Sequence changes in a minibinder against ribosome maturation factor RimM

The target was bacterial ribosome maturation factor RimM.

Target sequence: MDADDNIFFAIGRIVKTHGIRGEVQAYSYSDINYFFDYKDVFVQDKYGDKVPHRLVTARVKKGRSVILTLEGVVDLTQAGSLVNTEIFLDRSKLSPLTEGEYYWHEIEGLSVVSVGGERLGVLSGVLATGAHDVYIVKGEKGEILVPAVEQIVKTIDPEKGLMLVDLPLGLIELNAL

Starting binder sequence: QNYAYSRLSPNKSSGPGIEISELSEITKEKWLFLLEYALEKNGSKYTEEQIKAIKDIIEELKQ

The two are predicted to dock like this:
Amino acid sequence: MDADDNIFFAIGRIVKTHGIRGEVQAYSYSDINYFFDYKDVFVQDKYGDKVPHRLVTARVKKGRSVILTLEGVVDLTQAGSLVNTEIFLDRSKLSPLTEGEYYWHEIEGLSVVSVGGERLGVLSGVLATGAHDVYIVKGEKGEILVPAVEQIVKTIDPEKGLMLVDLPLGLIELNAL
Amino acid sequence: QNYAYSRLSPNKSSGPGIEISELSEITKEKWLFLLEYALEKNGSKYTEEQIKAIKDIIEELKQ
């Protein structure tokens, strides 16, 4: 385990530049209010080091996309150098989890099983939408999309390594071969 | 190395995700086809809530 994994939590990723005056568009991994509530974040530099940055402004673009101004990032070249980097918080600044909330490392890699007993695959990612998140499950036949709602995701049990979903037939047909 | 946040909530996302704008057009078309096919073939077997969730995702994938 890297020592940085015990100190820093990734809260988002810079996905592209915004405008010509140094703003960036970021995807928030969780509640976008983190970007409004915290004044100091860390962003990886070109050497891979986590560098503190003050959040000067933050505003919602759509869903979990936010437009950020970071202190010291004032033009397109500087903003462009940050694209595809992650934004981190100090561990001490994390909000407590509420019921139904999990850290990604607790659920990444869970075995996803249907209520009918079929093993669908392994939880590998999340697609962010404005309405509902979608879990991406890597199965033997391809990717399976699982809407992250109570009517479909019935149980998340990190201790057993299991996610139980009520996803009848139609969202499994991804075999491109 | 990285910790990510994950929440199970109707209108909140979790973890290191992919934003819809990051998807290729080919991937969007593939997932739209699968979701629409699922509704057409099996929609009568889904609850109204499941259908709504799927339709909401379809709308987001279309932009």

All structures and outcomes described here came from computational predictions assessed at the binding interface, and none was measured.

The first mutant changed the binder from K to I at position 12 and ranked about level with the starting design. Neither version could be placed reliably on the target, so the loss of this loop charge could not be tied to any contact. The starting design remained the running best.

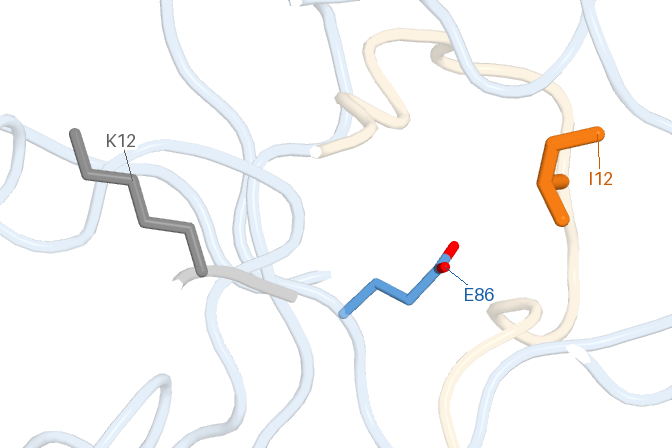
K to I at position 12 near target E86, with the old binder laid onto the new pose, the old side chain in gray, the new one in orange and the target in blue. These views use one predicted model apiece and draw its polar contacts as dashes; the description keeps to bonds found in a majority of the models.

Changing Q to D at position 63 made no appreciable difference to the ranking. With an acidic side chain at the binder's C terminus, the binding mode was still unresolved, and the change was dropped.

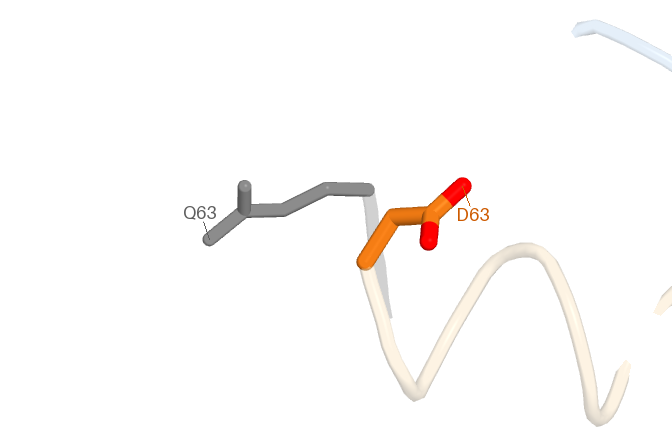
Q to D at position 63, with no target residue near enough to be drawn.

A mutant with G to F at position 17 was neither a better nor a poorer predicted binder. An aromatic ring in place of a flexible loop glycine left the placement uncertain, and G17 stayed.

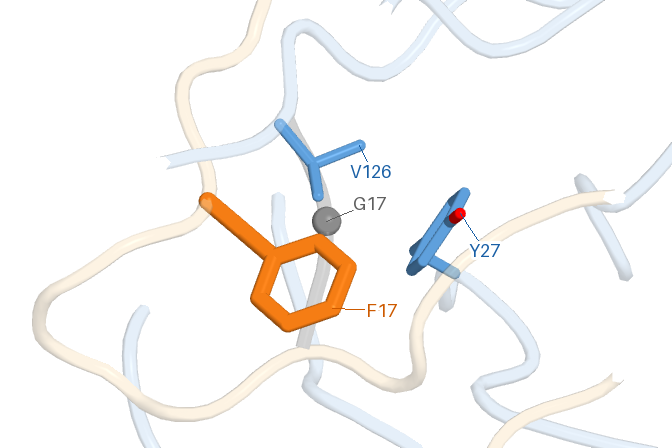
G to F at position 17, with target Y27 and V126.

The change of Y to I at position 5 ranked about the same as the running best. Neither loop residue had dependable contacts to compare, and Y5 was retained.

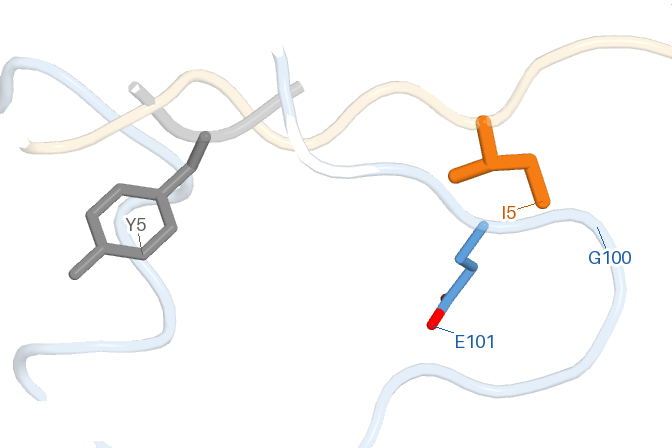
Y to I at position 5 near target G100 and E101, with the old binder laid onto the new pose.

Combining G to N at position 15 with Q to E at position 50 left the ranking essentially unchanged. These changes, in a loop and the second helix respectively, produced no well-defined complex, and neither was kept.

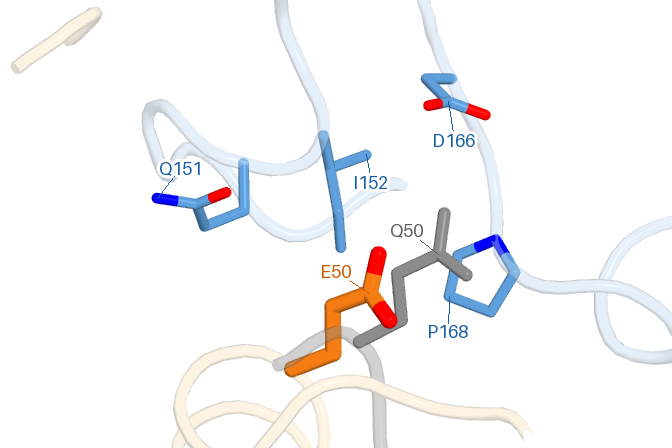
Q to E at position 50, with target Q151, I152, D166 and P168.

The mutant with A to P at position 4 was a better predicted binder and became the running best. The binder now had a credible placement, in which P4 made main-chain hydrogen bonds with target W104 and H105 and rested against H105. Proline restricts backbone rotation, so it may have held this loop in a shape suited to pairing with the target's backbone.

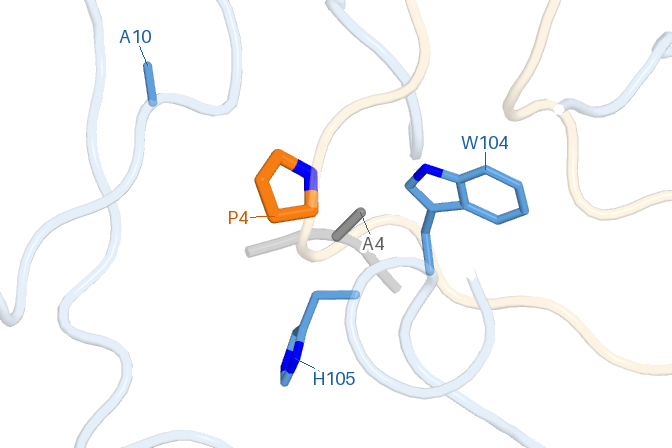
A to P at position 4, with target A10, W104 and H105.

Together, L to R at position 23 and E to R at position 49 ranked worse. In the running best, loop residue L23 lay against target L127, and E49 in the second helix touched target Q151. The mutant had no reliable placement and was discarded. A charge may have been unwelcome beside hydrophobic L127, but that could not be separated from the charge reversal at position 49.

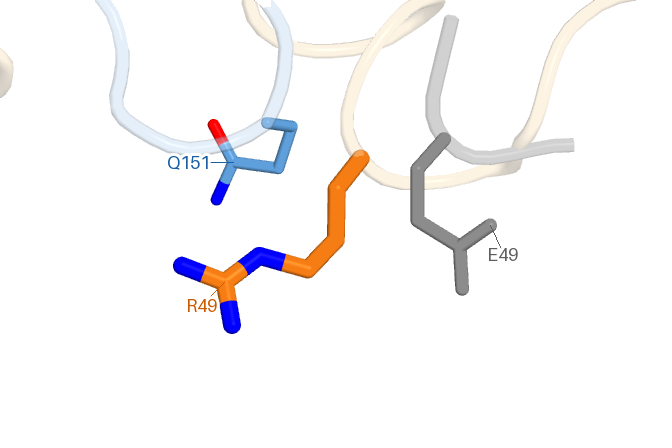
E to R at position 49, with target Q151.

Tried again with P4 present, Y to I at position 5 gave a poorer predicted binder. Y5 had nestled among target F9, R91, Y103 and H105, hydrogen bonding to R91 and, through its backbone, to target Y34. With isoleucine the placement became uncertain, plausibly for want of the broad ring and its hydroxyl, so Y5 stayed. A change that had seemed harmless thus carried a cost once there was a defined interface to disrupt.

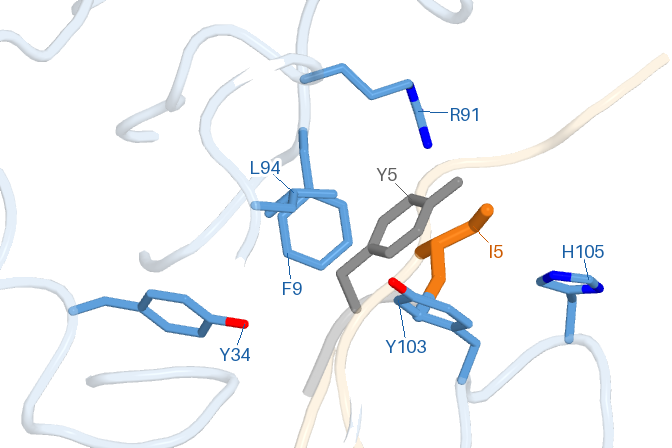
Y to I at position 5, with target F9, Y34, R91, Y103 and H105.

Changing N to G at position 2 ranked far worse and was rejected. N2 had leaned on target W104, whereas the mutant could not be positioned with confidence. Glycine may have loosened the N-terminal loop, although the modest contact of N2 did not by itself explain so large a decline.

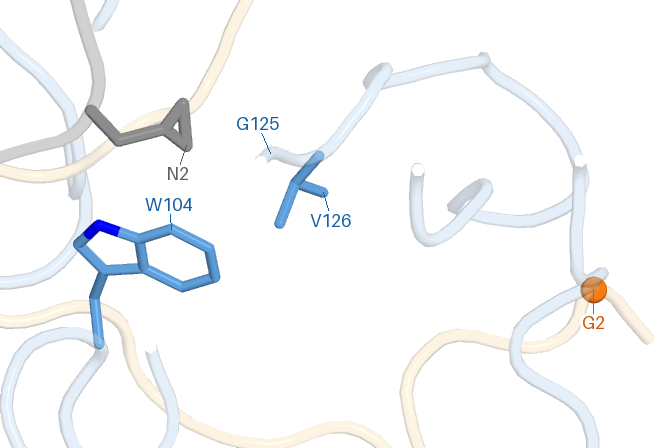
N to G at position 2, laid onto the earlier pose, with target W104, G125 and V126.

The mutant with P to F at position 10 was a poorer predicted binder and was set aside. Loop residue P10 had sat against target V149, V153 and I156, and phenylalanine left the binding mode unresolved. Its large, rigid ring may have fitted this aliphatic patch badly.

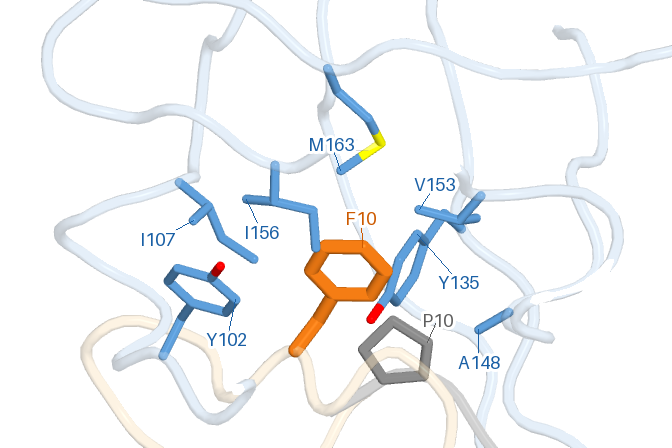
P to F at position 10, laid onto the earlier pose, with target Y135, A148, V153 and I156.

The mutant with P to L at position 10 ranked better and became the running best. L10 kept contact with target V149 and V153 and, though no longer touching I156, reached Y135, A148 and E150. Nearby, the backbones of binder K12 and S14 gained hydrogen bonds to target D133, and that of S13 to target A131. Hydrogen bonds from binder S9, N11 and Y46 were lost. Leucine probably adapted to the patch more readily than phenylalanine while letting the adjoining loop settle differently.

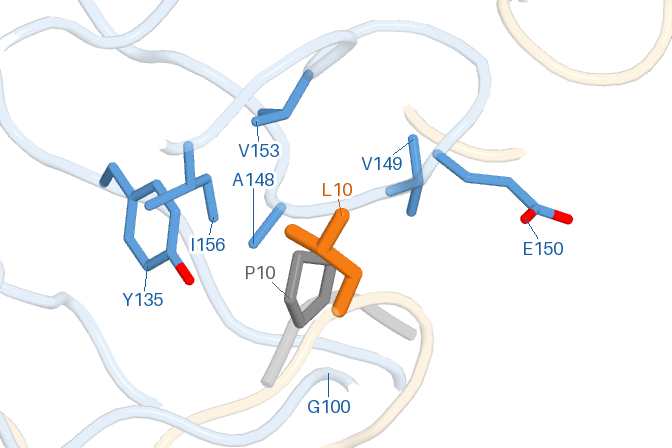
P to L at position 10, with target Y135, A148, V149, E150 and V153.

Changing Q to Y at position 50 produced a poorer predicted binder. Q50 had touched target Q151 and I152 and hydrogen bonded to the Q151 backbone. Tyrosine lay against target I152, L167 and P168 without that bond, and binder I57 lost contact with target P147. The new packing apparently did not make up for these losses, and Q50 stayed.

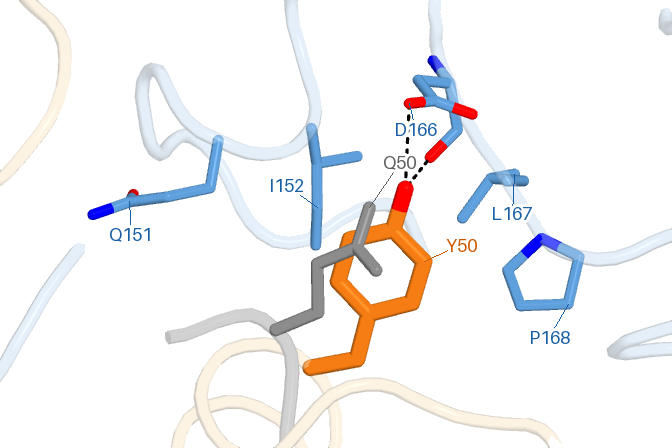
Q to Y at position 50, with target Q151, I152, D166, L167 and P168.

A mutant pairing W to N at position 31 with Y to F at position 46 ranked far better, and both changes entered the running best. In the first helix, W31 had covered target L127, I136 and L145. The smaller N31 hydrogen bonded to the backbone of target E143 and L145 and touched I144 and L145, suggesting that an amide suited this strand's available backbone groups. Loop residue F46 kept the tyrosine's contact with target P168 and added L167. Elsewhere, binder N2 gained a hydrogen bond to the backbone of target V126, while binder S13, I57 and E60 lost contacts with the target loop from G130 to H132. Neither change was tested alone, so neither could be given the credit.

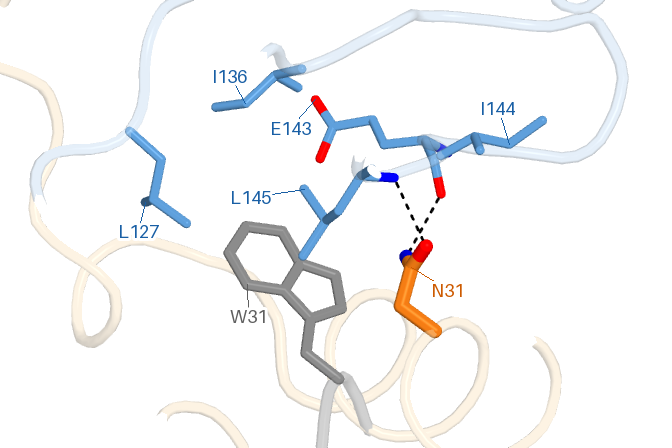
W to N at position 31, with target L127, I136, E143, I144 and L145.

With S to P at position 13 and N to Y at position 42, the design ranked worse. S13 and N42 had hydrogen bonded to the backbones of target T129 and P168, respectively, whereas P13 merely touched target A131 and Y42 rested on P168. Binder K12 also lost its main-chain bond to target D133. The lost hydrogen bonds offered a likely explanation, though the share of each change was unknown, and neither was kept.

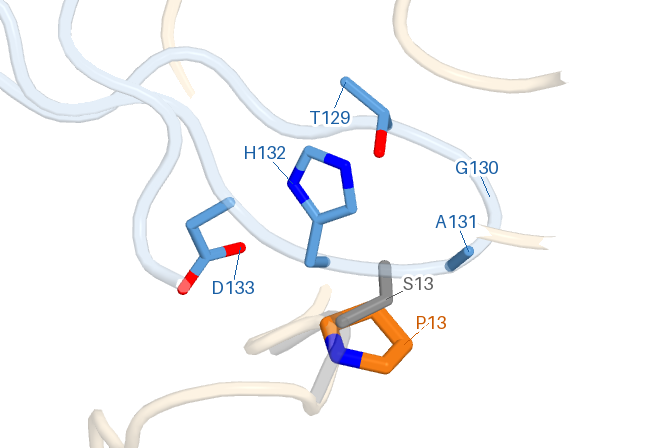
S to P at position 13, with target T129, G130, A131, H132 and D133.

The change of L to I at position 8 gave a poorer predicted binder and was dropped. Isoleucine preserved the main-chain bond to target Y102 and the contacts with target W104, I107 and V126, and added Y135, so its own contacts did not explain the result. However, neighbouring binder R7 left target D31, D37 and Y34 for S95 and E101. Branching closer to the backbone may have redirected the loop and cost R7 its original salt bridges.

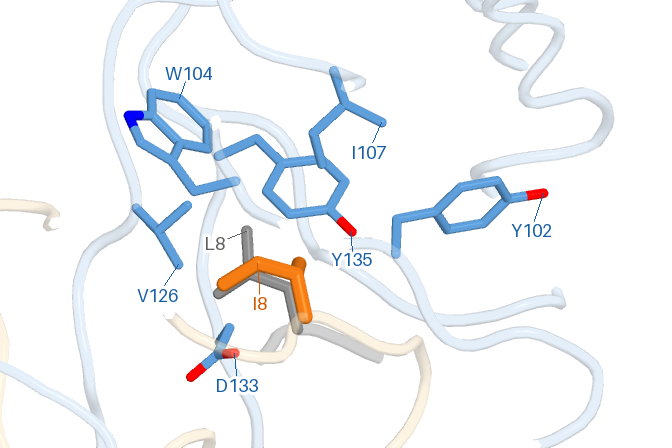
L to I at position 8, with target Y102, W104, I107, V126 and Y135.

Combining R to P at position 7 with Q to Y at position 50 ranked worse, leaving the running best in place. R7 had formed salt bridges with target D31 and D37 and lain along target Y34, L97 and Y103, while proline only grazed D31 and E101. Y50 spread over more of the target but lacked the glutamine's hydrogen bonds to target Q151 and D166. The binder shifted, and its N2 lost contacts with target W104, G125 and V126. Y50 had already been unfavorable alone, so the cost of removing R7 remained uncertain.

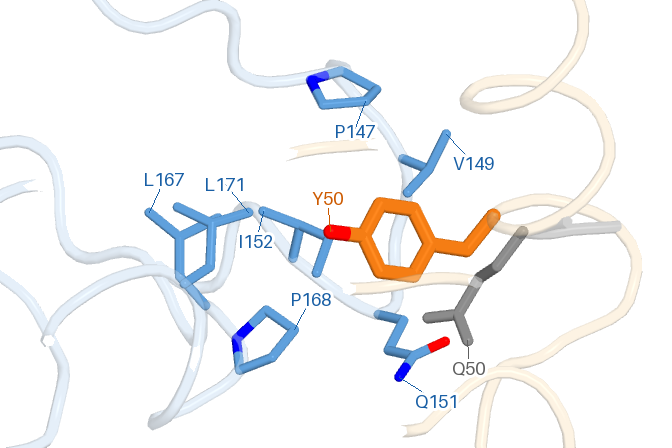
Q to Y at position 50 near target P147, V149, Q151, I152 and P168, with the old binder laid onto the new pose.

The overall best design carried A to P at position 4, P to L at position 10, W to N at position 31 and Y to F at position 46. It was a far better predicted binder than the starting design, with a confidently modelled interface.

Final binder sequence: QNYPYSRLSLNKSSGPGIEISELSEITKEKNLFLLEYALEKNGSKFTEEQIKAIKDIIEELKQ

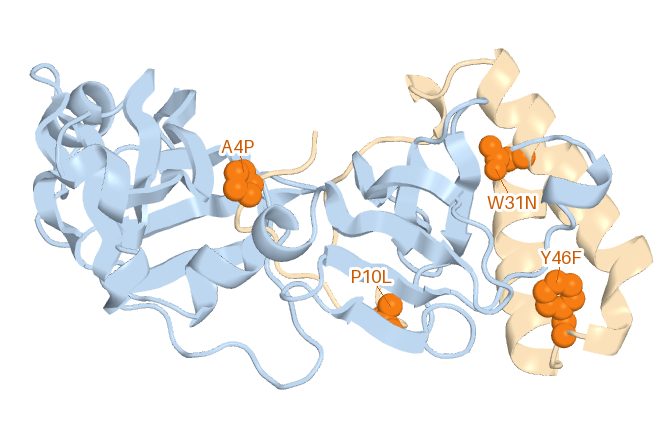
The whole final complex, with the target in pale blue, the binder in pale orange and the side chains that differ from the start as orange spheres.

Overall, the predictions favored a binder whose N-terminal loop paired with the target's backbone around Y102, W104 and H105. In that loop they favored asparagine at position 2, proline at 4, tyrosine at 5, leucine at 8 and 10, and probably arginine at 7 facing target D31 and D37. Further along the binder, they favored N31 against the target strand from E143 to L145, together with hydrophobic F46 beside target L167 and P168. Side chains able to hydrogen bond to the target's backbone were also preferred at position 50, and possibly at 13 and 42. The predictions disfavored glycine at 2, isoleucine at 5 or 8, phenylalanine at 10, tyrosine at 50 and the pair of arginines at 23 and 49. They also suggested avoiding trades of hydrogen bonds for bulk.